# Substitutions in a minibinder against a hydrogenase maturation protease

Our target is a hydrogenase maturation protease from a Hyphomicrobiaceae bacterium.

Target sequence: MALTRPLVIGIGNPLAGDDAAGRLVARQLAARTVEFDVAEADGEATRLMSLLGGRKRVVIVDACRSGAPVGTVLKFEAHERPLPVDLSTLSSHGVGLAEAIEFARMLGGLPQHCTVYAIEGACFDLGQMVSQPVLASVDSLAALLREEFVVGLTPDAAC

Starting binder: RRSRRERRRRRRRRLIRMMLRLLKRLFDEAKKKAEEDGDEDAEAEFNEIKEIYEELIDLYLNKGDEDDEILEVIARLFDALFGFFRRR

Modelled complex:
């Protein structure tokens, strides 16, 4: 039985600078929205597999360091193709996330829609504040996700 | 240099072994949790998990990770374990 409410999963360490980005997106959504469920995670594969199970639509938000300008938001449609190898090496949580997605795909439990957003961060040290470009991207992504789910807009859903 | 088909089989085996290691860890945690809770419902649920886990071990040891049934048992075991922890 698949849950119809979208799930947003924010991944990260909230005490480690820009690594908080995914959790901040989730927390903004949880504070203002009743149209979807929200979860936070540290990136461990078994918890992520458990969260993915039984869902039709999941959005995952994480941080990365790929060399792009800080605050850049990368988007991957995991239900269409495997996550790039680069993401699994460029995010501190990418190995666990890629494992959870591939295990779910192999076992037949990957959500019909599974989108990963990765926000480029600058500093990931414990005790650091989140950088301004990352905070701006957190705000923009949260707003985008609220608009998408509240009005029912998804890629190709209008057809 | 390995063929494309051989590479896919090696990747499949690697993923299965990784899932088996995760399942062992989850199984050990479920056993500990059932012992700590000590109620009859937790013990009954864990016994169902144990039966599936023993089925998986027998399948793996006797038929290897290339048997088509192993993924079905792995999926059942993850579902049982996730359900157990969700209720706890």
């Amino acid at each position: 039985m698949a849950l119809t409410r979208p799930l947003v999963i924010g991944i990260g360490n909230p005490l480690a600078g820009d690594d908080a980005a995914g959790r901040l997106v989730a927390r903004q959504l949880a504070a203002r929205t009743v149209e979807f469920d929200v979860a936070e995670a540290d990136g461990e594969a078994t918890r992520l597999m458990s969260l993915l199970g039984g869902r039709k639509r999941v959005v995952i938000v994480d941080a990365c360091r790929s060399g792009a300008p800080v605050g850049t938001v990368l988007k991957f449609e995991a239900h269409e193709r495997p996550l790039p190898v680069d993401l699994s090496t460029l995010s501190s949580h990418g190995v666990g996330l890629a494992e959870a997605i591939e295990f779910a795909r192999m076992l037949g439990g990957l959500p019909q829609h599974c989108t990963v957003y990765a926000i480029e961060g600058a500093c990931f040290d414990l005790g650091q504040m989140v950088s301004q470009p990352v905070l701006a991207s957190v705000d923009s992504l949260a707003a985008l996700l609220r608009e998408e789910f509240v009005v029912g807009l998804t890629p190709d859903a209008a057809c | 240099r390995r063929s494309r088909r051989e590479r896919r089989r090696r990747r499949r085996r690697r993923l299965i072994r990784m899932m088996l290691r995760l399942l062992k860890r989850l199984f050990d945690e479920a056993k500990k949790k059932a012992e700590e809770d000590g109620d009859e419902d937790a013990e009954a649920e864990f016994n169902e998990i144990k039966e599936i886990y023993e089925e998986l071990i027998d399948l793996y040891l006797n038929k290897g990770d290339e048997d088509d049934e192993i993924l079905e048992v792995i999926a059942r075991l993850f579902d049982a374990l996730f359900g157990f922890f969700r209720r706890r």

Nothing here was measured at the bench: every structure and every effect on binding is a computed prediction.

## 1. M19R

We begin with M19R in the binder's first helix, which is predicted to weaken binding drastically. In the parent, M19 lies against the target's F103, M106 and L107, while the mutant has no reliable bound pose. Those neighbors are all nonpolar, so the likely problem is a charge with nothing to pair with. We keep methionine.

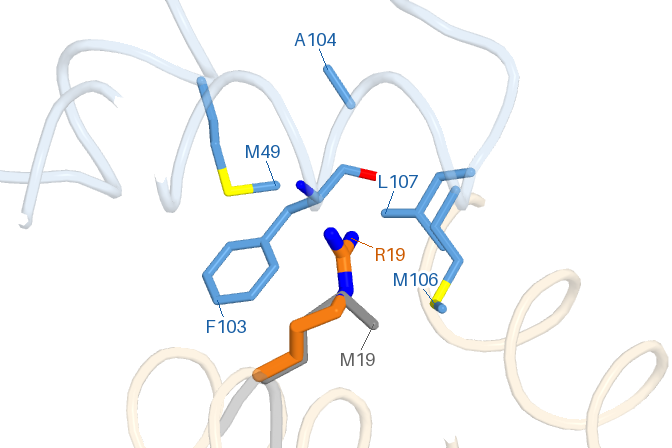
M19R laid onto the parent's pose near target F103, M106 and L107, with the old side chain gray, the new one orange and target residues blue. The close-ups each come from a single predicted structure, whose polar contacts are dashed; the text goes by what most predictions agree on, which may be fewer bonds.

## 2. E72A

E72A, in the third helix, leaves predicted binding essentially unchanged. Neither glutamate nor alanine makes lasting contact with the target, so the interface probably has little use for this charge. The parent stays.

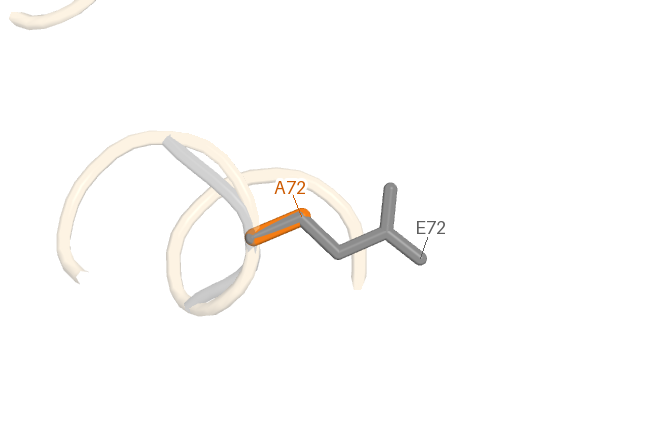
E72A, with no target residue near enough to draw.

## 3. L15M

Back in the first helix, L15M comes out far behind in the prediction. The parent's leucine rests on target F103 and M106, but the mutant cannot be placed with confidence. Methionine is also nonpolar, though unbranched and more flexible, and the contacts don't explain so large a loss. We set it aside.

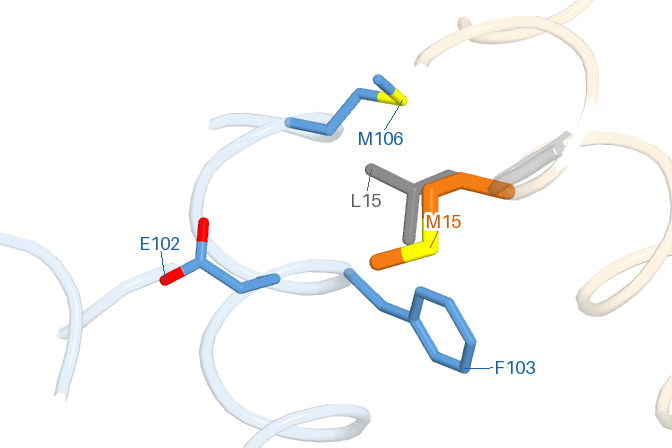
L15M overlaid on the parent's pose, beside target E102, F103 and M106.

## 4. L22N/L26I/I74W

The triple substitution L22N/L26I/I74W is computed to be highly unfavorable. In the parent's first helix, L22 touches target T46 and F103, and L26 touches T46; in the third, I74 meets target L107. The mutant yields no trustworthy pose. Added polarity at 22, altered branching at 26 or bulk at 74 could each be responsible, and none is kept.

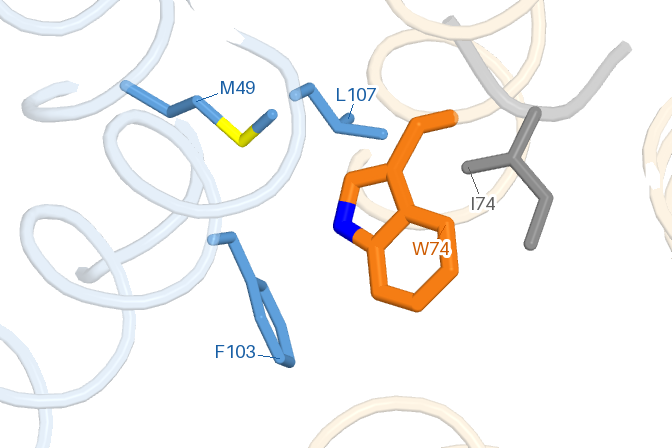
I74W, with target M49, F103 and L107.

## 5. R25K

With R25K, the prediction hardly moves. The first-helix arginine forms a salt bridge with E44, in a target loop, whereas lysine keeps the charge but finds no stable partner. That suggests this bridge contributes little. We stay with the parent.

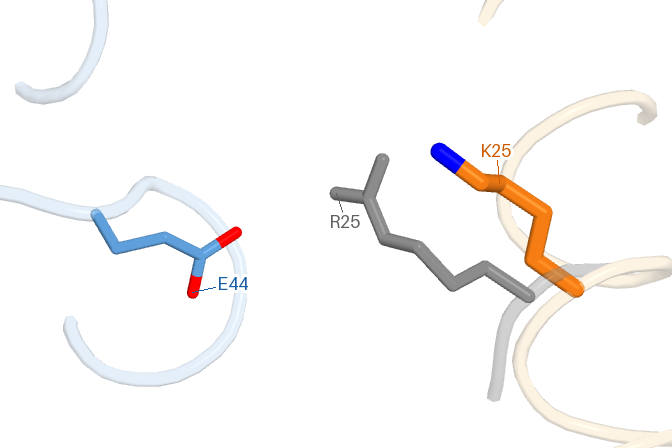
R25K beside target E44.

## 6. R1H/M18R/D28E

Next is R1H/M18R/D28E, which comes out ahead in the prediction. Binder positions 1, at the chain's tip, and 28, in the first helix, make no steady target contact before or after. At 18, methionine lies against target E99 and F103; arginine keeps that packing and adds a salt bridge to E99.

Arginine's long stem and charged tip suit an aromatic ring next to an acid. That is a plausible source of the gain, although the substitution isn't tested alone. All three go into the new parent.

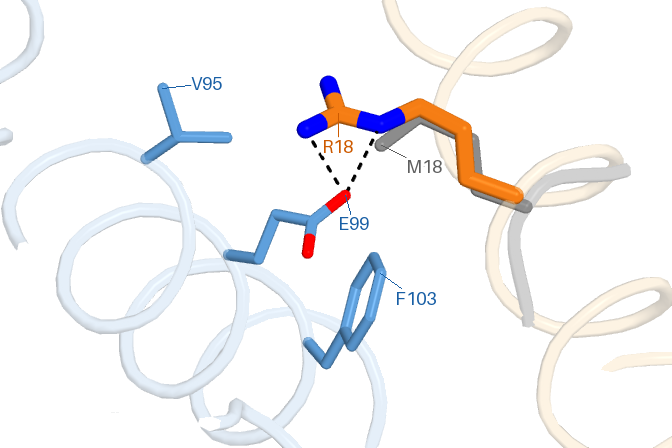
M18R, with target V95, E99 and F103.

## 7. R12W/F82L

R12W/F82L is predicted to weaken binding severely. The parent's R12, in the first helix, leans on target M106, and F82, in the third, covers target T46, M49 and S50. No dependable pose emerges for the mutant. Leucine may cover too little surface, or tryptophan may not fit at 12; we can't separate the two. Both are dropped.

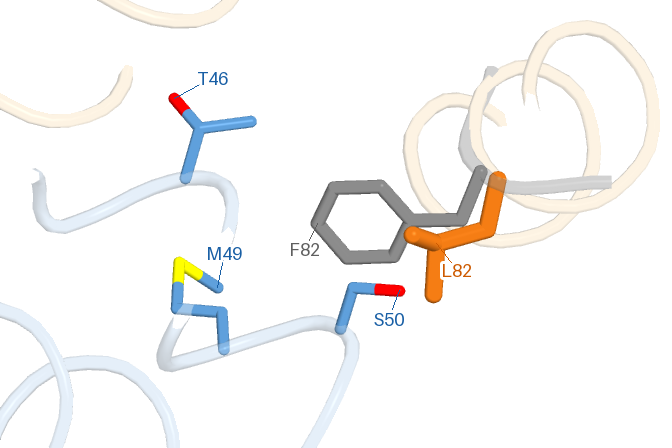
F82L superimposed on the parent's pose, next to target T46, M49 and S50.

## 8. F78W

F78W, in the third helix, falls behind in the prediction. Phenylalanine sits against target M49 and L107. Tryptophan keeps those, reaches F103 and A104, and hydrogen-bonds to the backbone of G108.

But the whole binder shifts. Its L26, E29 and F82 pick up target M49, T46 and G109, respectively. Meanwhile R11 loses its salt bridge to target E102, R12 leaves M106, and R18 leaves F103. The larger ring apparently gains local contact at the first helix's expense, so we keep phenylalanine.

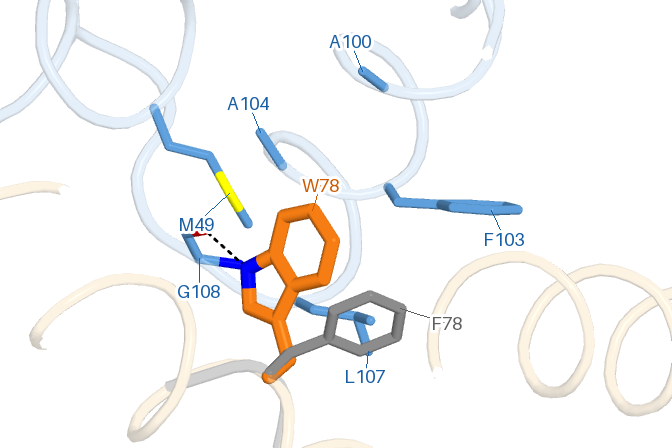
F78W, with the old binder laid onto the new pose, among target M49, F103, A104, L107 and G108.

## 9. R11Y

The first-helix substitution R11Y is computed to be favorable. Notice that it gives up a salt bridge with target E102, which the tyrosine only grazes. The contacts don't account for the gain, though removing a charge from an arginine-rich stretch might ease repulsion within the helix. This mutant becomes the parent.

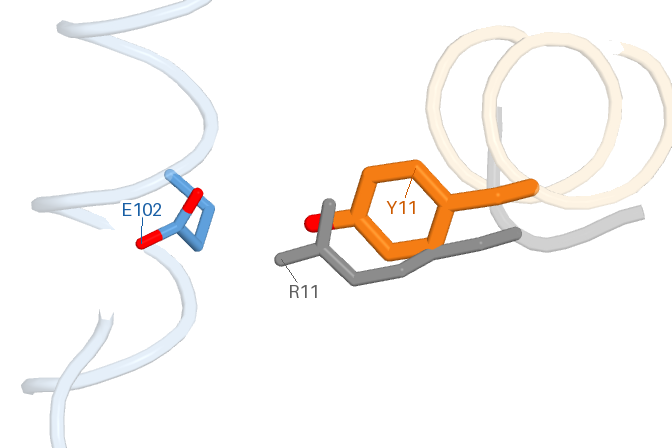
R11Y beside target E102.

## 10. L26N

L26N is predicted to strengthen binding. Leucine at this first-helix position simply rests on target T46; asparagine retains that contact and adds a hydrogen bond to it. Binder M19 also settles against target M106 again. Threonine carries a hydroxyl, so a small amide is plausibly a better partner than a purely nonpolar side chain. We carry N26 forward.

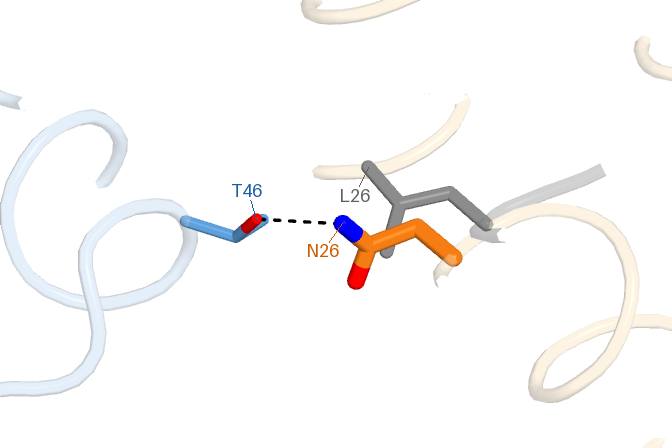
L26N next to target T46.

## 11. L15M/L20I

For L15M/L20I, both in the first helix, the computed outcome is about level with the parent. Methionine touches target E102, F103 and M106, just as leucine does, and position 20 stays off the interface. Binder Y11 gains contact with target M106 while R12 loses it.

Compare mutant 3: the cost of M15 evidently depends on the surrounding sequence. The parent is unchanged.

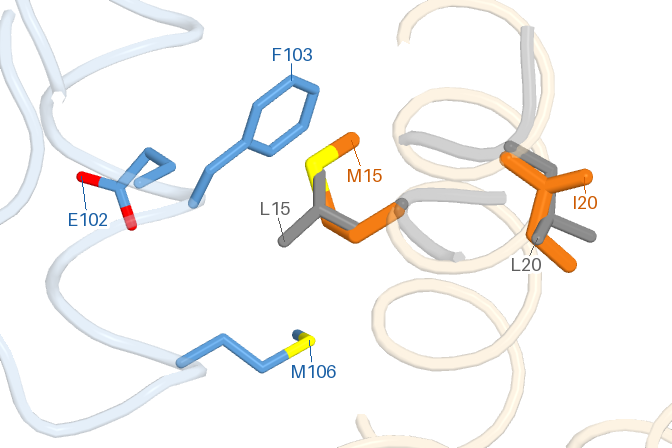
L15M/L20I, with target E102, F103 and M106.

## 12. Y11W/M19F/F82Y

Y11W/M19F/F82Y lands far behind in the prediction. In the current parent, Y11 hydrogen-bonds to target E102, M19 meets F103, M106 and L107, and F82 spans T46, M49 and S50. The mutant has no credible docked arrangement. Each substitution adds bulk, so crowding is a reasonable guess, but we can't blame any one of them. We discard all three.

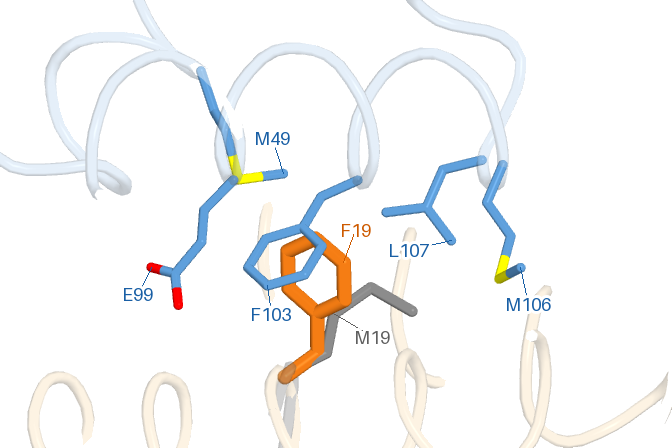
M19F placed on the parent's pose, with target M49, E99, F103, M106 and L107.

## 13. L15M/L81F

Now take L15M/L81F, a pair computed to be favorable. Where leucine 15 touches target E102, F103 and M106, methionine touches only M106, and binder Y11 gains contact with M106 too. Position 81, in the third helix, has no persistent target contact either way.

These contacts offer no clear explanation. Since L15M/L20I makes no difference on the same parent, F81 may help indirectly, perhaps through the binder's own packing, but it is never tested alone. Both substitutions enter the new parent.

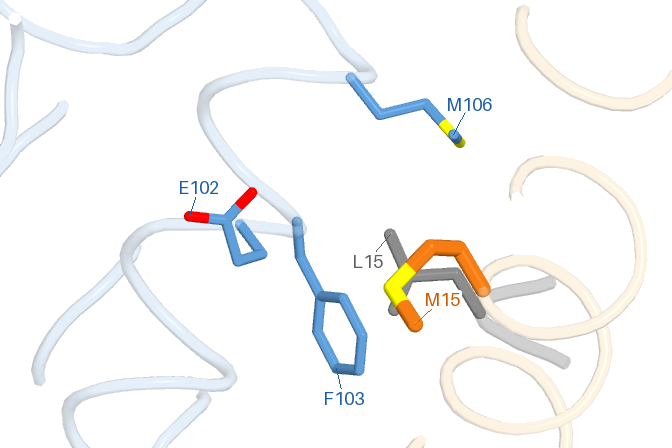
L15M near target E102, F103 and M106.

## 14. E45D

E45D, in the binder's second helix, has no appreciable effect on predicted binding. The side chain gets shorter and keeps its charge, and neither version engages the target, which fits that outcome. We leave E45 in place.

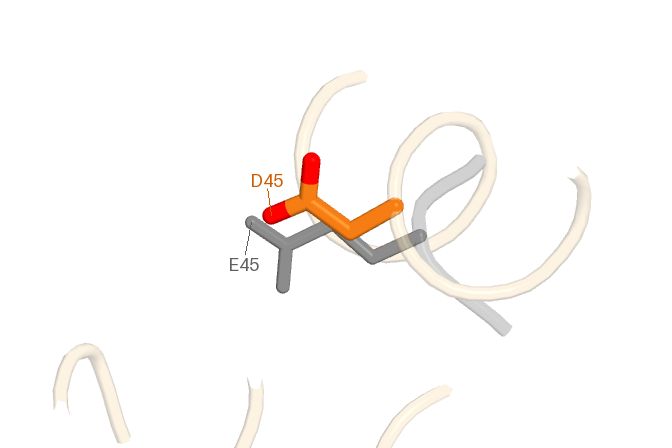
E45D, with no target residue within drawing range.

## 15. I74A/F82W

Two third-helix substitutions, I74A/F82W, are together predicted to weaken binding. Alanine gives up isoleucine's contact with target L107. Tryptophan still lies on target M49 and S50, but trades packing on T46 for a hydrogen bond to its backbone. Binder Y11 also comes off target M106. The new bond seemingly fails to repay the lost packing, though either substitution could be at fault. The parent stands.

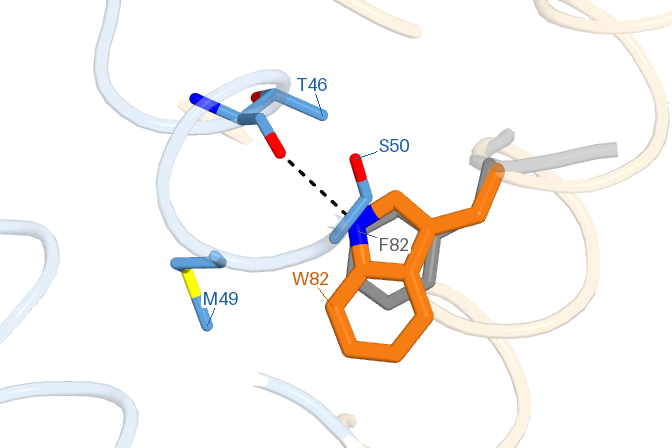
F82W, with target T46, M49 and S50.

## 16. M15S

M15S is computed to be unfavorable. Serine still touches target M106 and adds a hydrogen bond to E102, and binder R18 gains a salt bridge with E102 as well. Why doesn't that help? Serine probably buries much less nonpolar surface than methionine, and it favors a helix less. We retain M15.

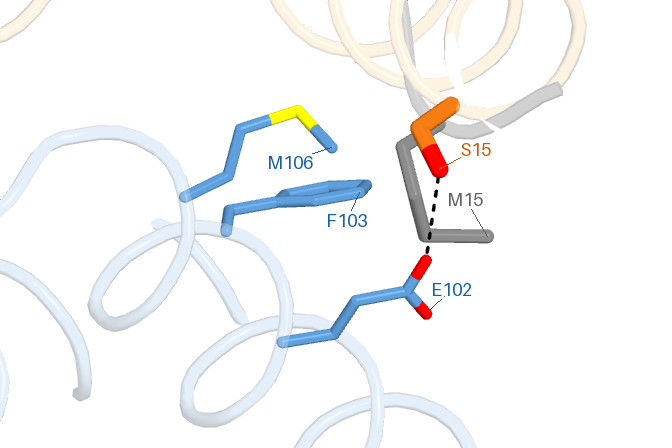
M15S beside target E102, F103 and M106.

## 17. R18K/N26S

R18K/N26S comes out behind in the prediction. Lysine stays against target F103 but loses arginine's salt bridge to E99. Serine only brushes target T46, without asparagine's hydrogen bond. Both replacements are shorter and may simply fail to reach, though we can't divide the loss between them. Neither is adopted.

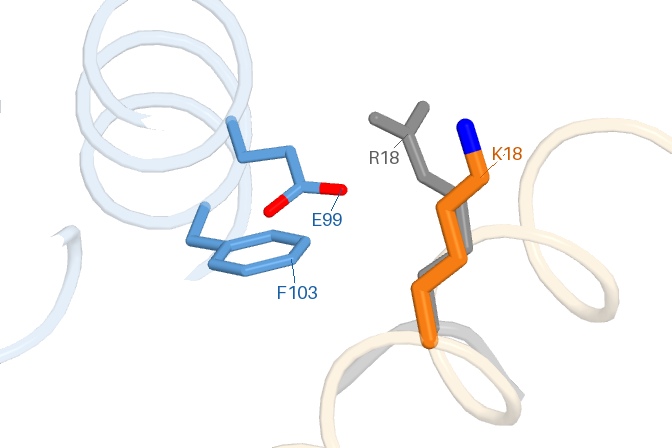
R18K, with target E99 and F103.

## What the predictions favor

The best design overall is mutant 13, carrying R1H/R11Y/L15M/M18R/L26N/D28E/L81F. It comes out far ahead of the starting binder in the prediction, with a confidently modelled interface.

Final binder: HRSRRERRRRYRRRMIRRMLRLLKRNFEEAKKKAEEDGDEDAEAEFNEIKEIYEELIDLYLNKGDEDDEILEVIARLFDAFFGFFRRR

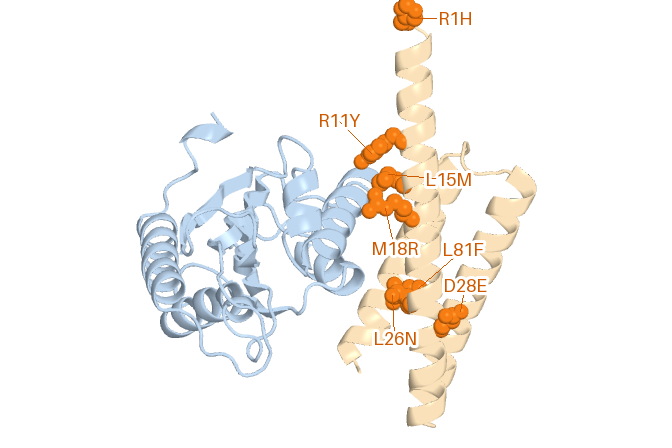
The final complex, with the target pale blue, the binder pale orange and side chains that differ from the start as orange spheres.

So what does this target want? The predictions favor nonpolar side chains over its helical patch of M49, F103, M106 and L107. The binder's first helix supplies M15, M19 and L22, and its third supplies L71, I74, F78 and F82. Methionine at 15 is accepted only in some backgrounds.

Around that patch, they favor polar groups that also pack: binder R18 bridging to target E99 while lying on F103, N26 hydrogen-bonding to T46, and Y11 reaching E102 and M106. The binder's salt bridges from 11 and 25 appear dispensable, and the substitutions tried at 45 and 72 make little difference.

They argue against a charge at 19, serine at 15 and tryptophan at 78. Every mutant altering I74 or F82 also falls behind, though always with other substitutions present. And be wary of judging a design by its new hydrogen bonds: against this target, they can accompany weaker predicted binding when the nonpolar fit is disturbed.